Side-chain replacements in a minibinder against a DUF1415 protein

The target is a DUF1415 domain-containing protein from Alteromonadaceae.

Target sequence: MKLEDRVAIATREWVANVVIGYNFCPFARPVFEPDRIKYAVDHSDNVADVLETLYQGCLELRENDNIATTLVIFDNCAQNFDDYLDVLAMAERLMEQSGFSGEFQLASFHPDYQFDGEDESSPGNFTNRSPYPTLHIIREHDIEQAMRGKEDSSAIYERNMRKAESFGCEHFASILDDLRKR

Starting binder: MTLKEKKKEKGEDFIVSGAIVHSQLRELIENLEKSGVYSEETIKKLWDLAAEFGEILKEMWNELKE

Predicted starting complex, target first:
């Protein structure tokens, strides 16, 4: 899929260079390499539009097997992390009200992402720090398949934390800054 | 939770429901348009209604943020 949107390009490069490059999500490469990730960028200045983009993304995934997963990316509203968390809560409510929650789940990414219980300066936060606020729509079936016979999610989380700590915050921050400048 | 916080949460629930309804309205209009059953004039009126709904939903969000 050829991308022309700068926000989509930056996000795709983040997936390639950070998510896959540092193995933060070991399941990303099989869908990235055949170009099966959809980058749905919403440039609106209104959260209602972002929620509608999310709803449409779920409907599209339900009807189109050629798309493995969708990243809903928004660059013009709710950019600070606290506002993003409000959007995430509304997005989760939308998933429940629309009947999507048994079929899909959301993963959260944000430039200033902070795990619960972690310090803002913890390098481990970079496993979820994307160039732009992002809601990742994942098929439940794909998670079930990916986890068969695999190490559990706590082992992946702990390995990611150790790897992020070994490189440090300045390393990842410089990568993200470069991606946003492009 | 304060009264102000409860009002904000309730407002956010209305925005979520509104976004779903608006999306479903647009889906209906798209399907009606593809069917060819109704006149172009009727379809245009429905798109105008959907556009107005969308504008009001955005205004509701802006009021909530104030």
């Amino acid at each position: 899929m050829k991308l022309e949107d700068r926000v989509a390009i930056a996000t795709r490069e983040w997936v390639a260079n950070v998510v896959i490059g540092y193995n933060f999500c070991p399941f990303a490469r099989p869908v990235f390499e055949p170009d099966r990730i959809k980058y749905a960028v919403d440039h609106s200045d209104n959260v209602a539009d972002v929620l509608e983009t999310l709803y449409q993304g779920c409907l599209e995934l339900r009807e189109n097997d050629n798309i493995a997963t969708t990243l809903v990316i928004f660059d013009n509203c709710a950019q600070n992390f606290d506002d993003y968390l409000d959007v995430l809560a509304m997005a989760e409510r939308l998933m429940e009200q629309s009947g999507f929650s048994g079929e899909f789940q959301l993963a959260s990414f944000h430039p200033d992402y902070q795990f619960d219980g972690e310090d803002e300066s913890s390098p481990g936060n970079f496993t979820n720090r994307s160039p732009y606020p992002t809601l990742h729509i994942i098929r439940e079936h794909d998670i079930e398949q990916a986890m068969r016979g695999k190490e559990d999610s706590s082992a992946i989380y702990e390995r990611n934390m150790r790897k992020a700590e070994s490189f440090g915050c300045e390393h990842f921050a410089s990568i993200l800054d470069d991606l946003r400048k492009r | 939770m304060t009264l102000k916080e409860k009002k904000k949460e309730k407002g956010e629930d209305f925005i979520v429901s509104g976004a779903i309804v608006h999306s479903q309205l647009r889906e209906l209009i798209e399907n009606l348009e593809k069917s060819g059953v109704y006149s172009e004039e009727t379809i245009k009126k429905l798109w105008d209604l959907a556009a107005e709904f969308g504008e009001i939903l955005k205004e509701m969000w802006n009021e909530l943020k104030e």

All structures and effects on binding are computed rather than measured, and may be mistaken.

(1) The starting binder is the first template, the best design so far. Its first helix receives arginine in place of Glu12, which lies against target Met90 near the like-charged Asp86, and lysine in place of Ile20, which contacts target Tyr55, Leu94 and Gln97. Predicted affinity is about the same. Arg12 forms a salt bridge with target Asp86, and Lys20 lies along target Tyr55, Leu94 and Ser98. Hydrogen bonds lost elsewhere may offset the improved charge pairing.

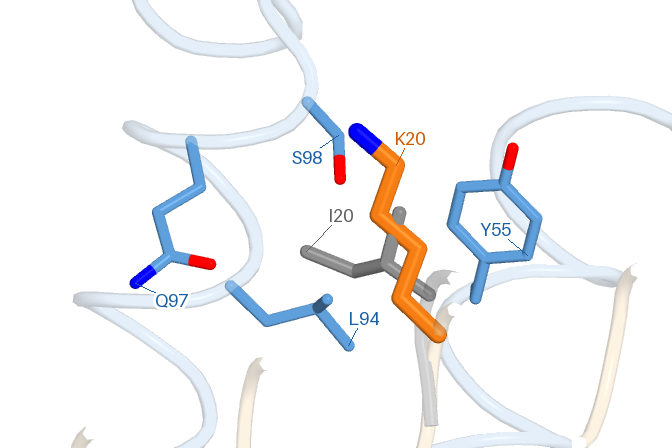
Lysine (orange) in place of Ile20 (gray), with target Tyr55, Leu94, Gln97 and Ser98 (blue). Dashes in these pictures mark polar contacts in a single prediction; the text follows the consensus of the predictions, so the two can differ.

(2) Glycine in place of Ala19 alters a first-helix residue that grazes target Ala48, Leu51 and Glu52. The result is a predicted loss. Gly19 retains only a faint contact with target Glu52. The alanine methyl probably fills a small space and steadies the helix, which glycine leaves more flexible.

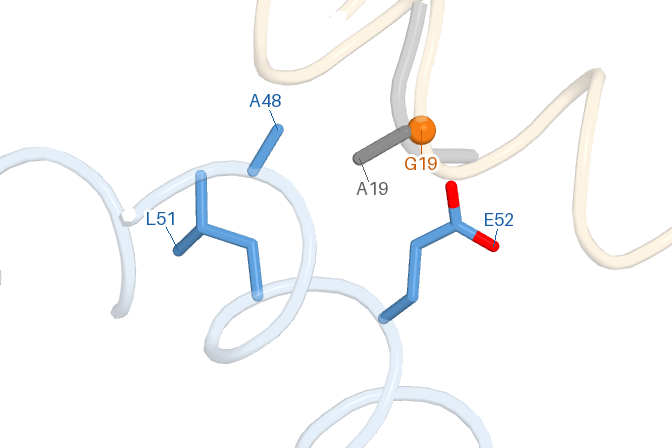
Glycine in place of Ala19, with target Ala48, Leu51 and Glu52.

(3) The same lightly contacting site receives phenylalanine in place of Ala19. Predicted affinity falls sharply. The binder can no longer be placed reliably on the target, suggesting that the ring is too large for the available space.

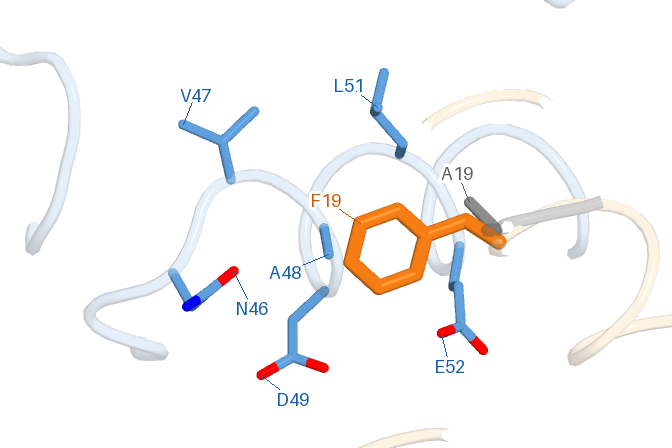
Phenylalanine in place of Ala19, overlaid on the template's pose, with target Ala48, Leu51, Glu52 and their neighbors.

(4) Glutamine in place of Ser17 changes a first-helix residue hydrogen-bonded to target Gln97. Predicted binding holds steady. The binder's Gln17 only brushes that partner, so the original bond appears dispensable.

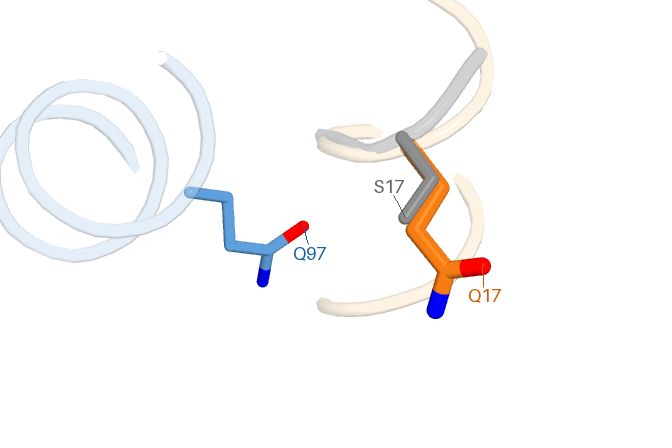
Glutamine in place of Ser17, with target Gln97.

(5) This design has glutamine in place of Arg26, which forms a salt bridge from the first helix to target Glu52. There is little predicted change. Gln26 hydrogen-bonds to the same carboxylate, so a neutral donor seems sufficient.

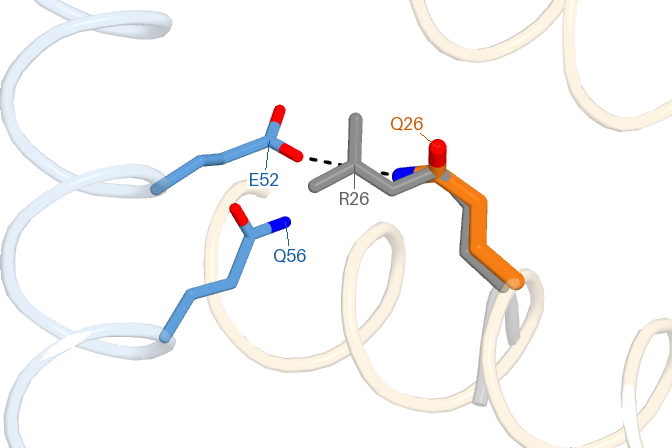
Glutamine in place of Arg26, with target Glu52 and Gln56.

(6) The first helix takes threonine in place of Ile15, which rests on target Ala48. Predicted affinity stays level. Thr15 preserves the contact, which apparently does not require a large hydrophobic side chain.

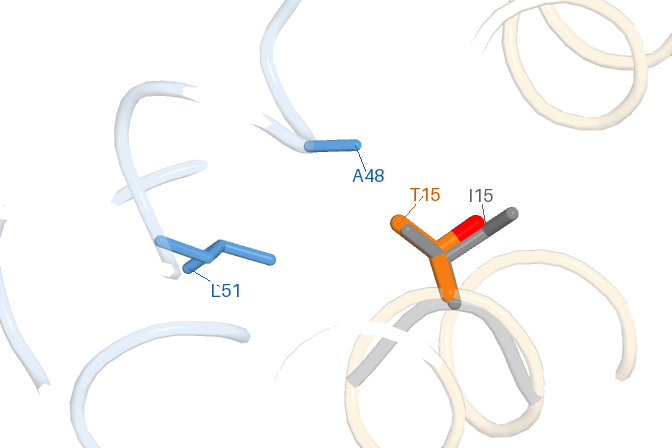
Threonine in place of Ile15, with target Ala48 and Leu51.

(7) Asparagine in place of Lys8 alters a first-helix residue paired with target Asp86. Predicted binding is essentially unchanged. Asn8 has no lasting target contact; the salt bridge may contribute little because water competes for both charges.

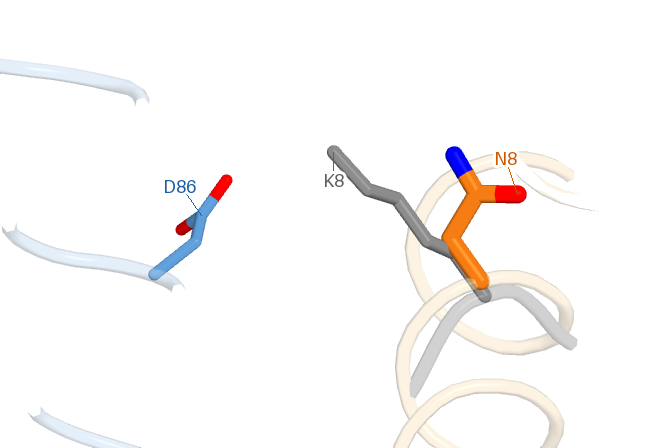
Asparagine in place of Lys8, with target Asp86.

(8) The template, still the starting binder, receives valine in place of Ile20, which contacts target Tyr55, Leu94 and Gln97. This is a better predicted binder and becomes the template. Val20 keeps target Tyr55 and Leu94, while binder Ala19 settles onto target Ala48 and Leu51, and binder Ser23 onto target Glu52. The shorter side chain may let the first helix seat more closely, although the second loses some contacts.

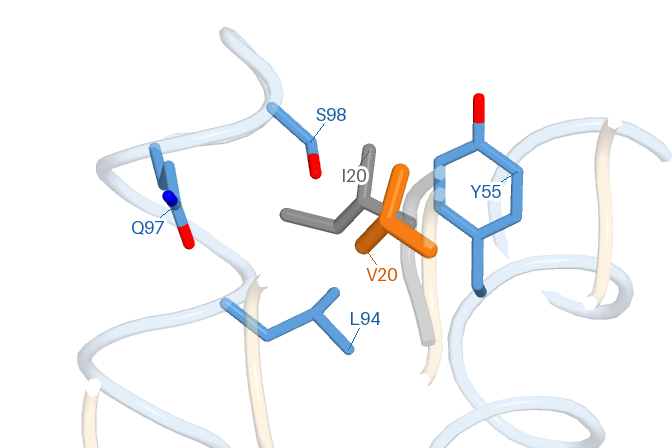
Valine in place of Ile20, with target Tyr55, Leu94, Gln97 and Ser98.

(9) The first helix takes tyrosine in place of Lys8, the partner of target Asp86, and tryptophan in place of Glu27, which skims target Gln56 and Leu59. Together they are predicted to weaken binding. Tyr8 scarcely reaches target Asp86, Trp27 finds no stable partner, and binder Ser23 loses its hydrogen bond to target Gln56. Both rings probably remain exposed, but neither can be blamed individually.

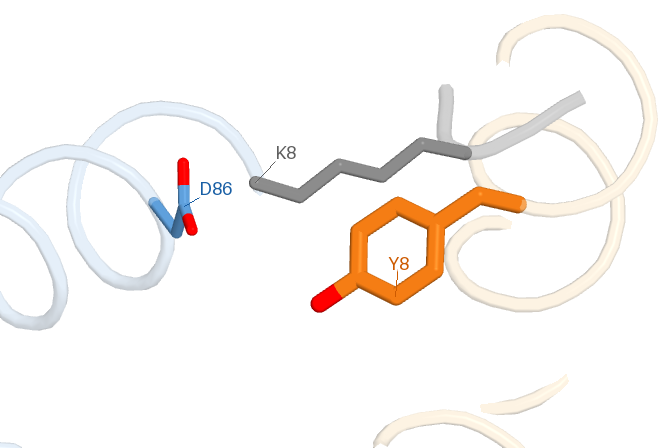
Tyrosine in place of Lys8, with target Asp86.

(10) This design combines methionine in place of Gln24, a first-helix residue hydrogen-bonded to target Tyr55, with valine in place of Leu57, a second-helix residue against target Ala48. Predicted affinity hardly moves. Each new side chain only grazes the former partner, suggesting that these contacts are secondary or compensated by shifts elsewhere.

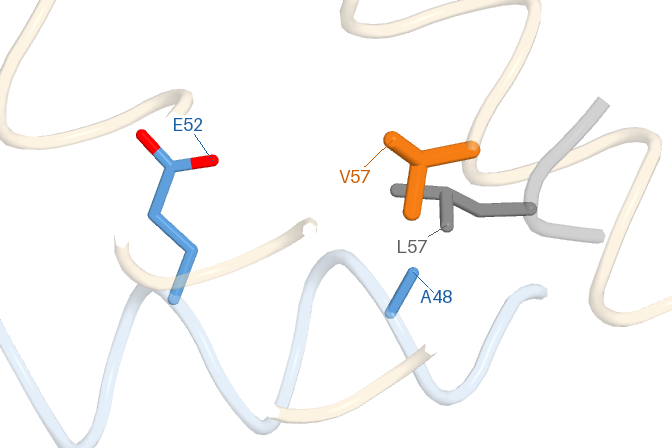
Valine in place of Leu57, with target Ala48 and Glu52.

(11) The second helix receives arginine in place of Lys58, which pairs with Asp45 and touches Asn46 in a target loop. Neither gain nor loss is predicted. Arg58 pairs with target Asp49 and makes a backbone hydrogen bond with target Asn46, probably an even exchange between nearby acids.

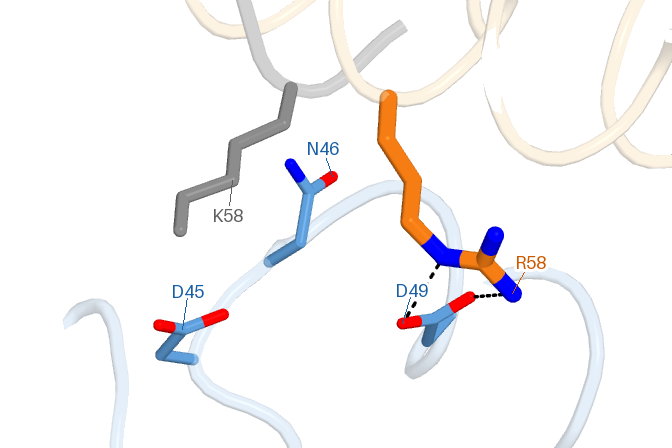
Arginine in place of Lys58, with target Asp45, Asn46 and Asp49.

(12) The first helix takes asparagine in place of Asp13, which forms a salt bridge with target Arg93, and isoleucine in place of Val16, which sits on target Met90 and Leu94. Predicted binding roughly matches the template's. Asn13 hydrogen-bonds to target Arg93 and Gln97, and Ile16 extends its packing to target Arg93. These added contacts do not explain the unchanged result.

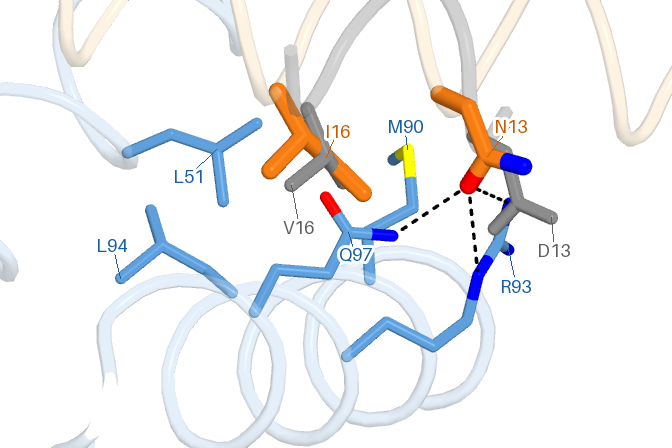
Isoleucine in place of Val16 and asparagine in place of Asp13, with target Met90, Arg93, Leu94 and Gln97.

(13) Lysine in place of Glu12 reverses a charge beside target Asp86 and Met90. The predicted effect is negligible. Lys12 pairs with target Asp86, but binder Lys8 loses that partner, so one salt bridge may simply displace another.

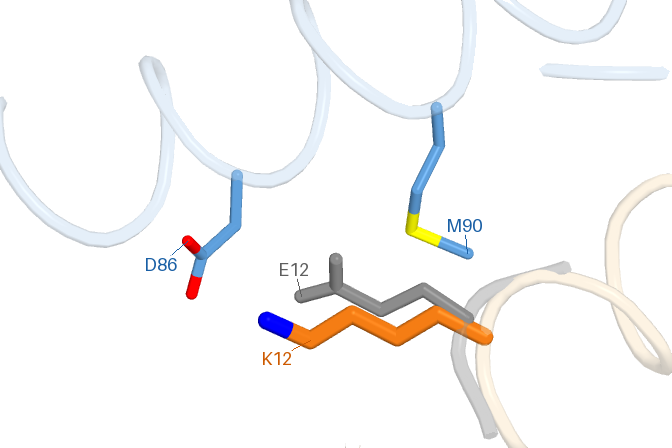
Lysine in place of Glu12, with target Asp86 and Met90.

(14) Isoleucine in place of Val16, which contacts target Met90 and Leu94, accompanies tyrosine in place of Trp61, a second-helix residue against target Val47, Asp86 and Met90. Predicted affinity rises, and both replacements join Val20 in the template. Ile16 adds contact with target Arg93, Tyr61 keeps only target Val47, and binder Asp13 gains a hydrogen bond to target Gln97. The smaller ring may ease packing around target Met90, though this design alone cannot separate the replacements.

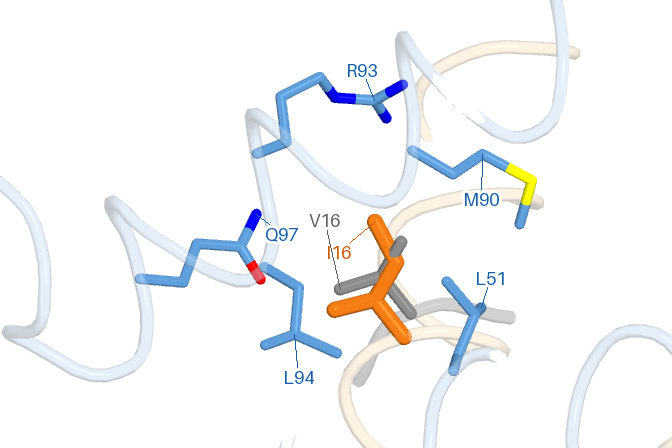
Isoleucine in place of Val16, with target Met90, Arg93, Leu94 and Gln97.

(15) The first helix receives tyrosine in place of Glu9, which brushes target Arg93, and lysine in place of Arg26, the partner of target Glu52. The design is a comparable predicted binder. Lys26 preserves the salt bridge, while Tyr9 lies against target Arg93 and makes a backbone hydrogen bond with it, perhaps too peripherally to matter.

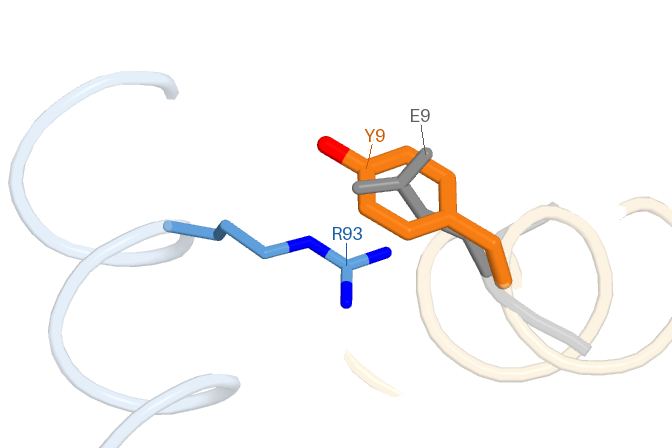
Tyrosine in place of Glu9, with target Arg93.

(16) Asparagine in place of Asp13 changes the partner of target Arg93 and Gln97. Predicted affinity remains similar. Asn13 hydrogen-bonds to both, so the charge seems unnecessary. This design differs from design 12 only by Tyr61 yet matches a better template, indirectly suggesting that tyrosine contributes to the predicted gain when Ile16 is present.

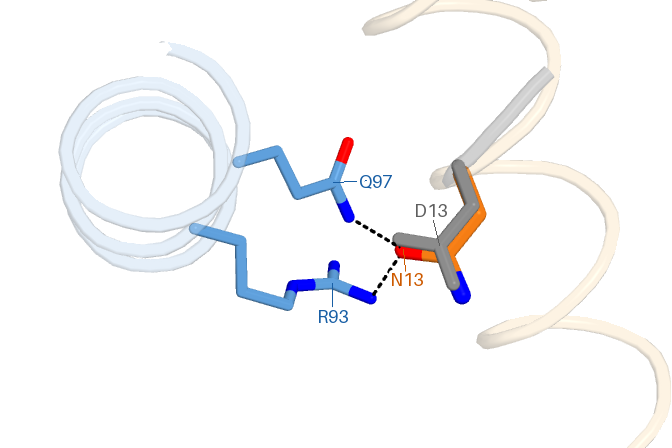
Asparagine in place of Asp13, with target Arg93 and Gln97.

The best predicted binder is design 14, with isoleucine in place of Val16, valine in place of Ile20 and tyrosine in place of Trp61. Its interface is modelled with confidence.

Final binder: MTLKEKKKEKGEDFIISGAVVHSQLRELIENLEKSGVYSEETIKKLWDLAAEFGEILKEMYNELKE

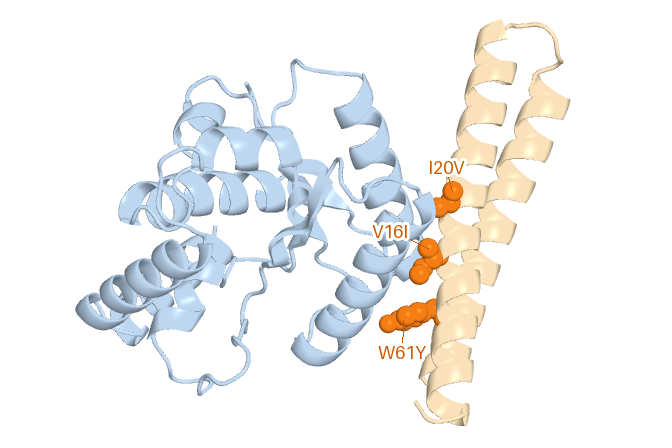
The final complex, with the target pale blue, the binder pale orange and side chains differing from the start as orange spheres.

The predictions favor closely fitting, moderately sized side chains against the target surface formed by Ala48, Leu51, Tyr55, Met90 and Leu94. On the binder, this means alanine at position 19, valine at 20, and isoleucine at 16 together with tyrosine at 61, which rests on target Val47.

Around this core, the predictions accept varied polar partners: aspartate or asparagine at binder position 13 for target Arg93, arginine, lysine or glutamine at 26 for target Glu52, and lysine or arginine at 58 for target Asp45 or Asp49. Adjusting charges near target Asp86 brings no predicted gain. The predictions disfavor glycine at binder position 19, aromatic rings at 8 and 27 together, and above all a bulky ring at 19.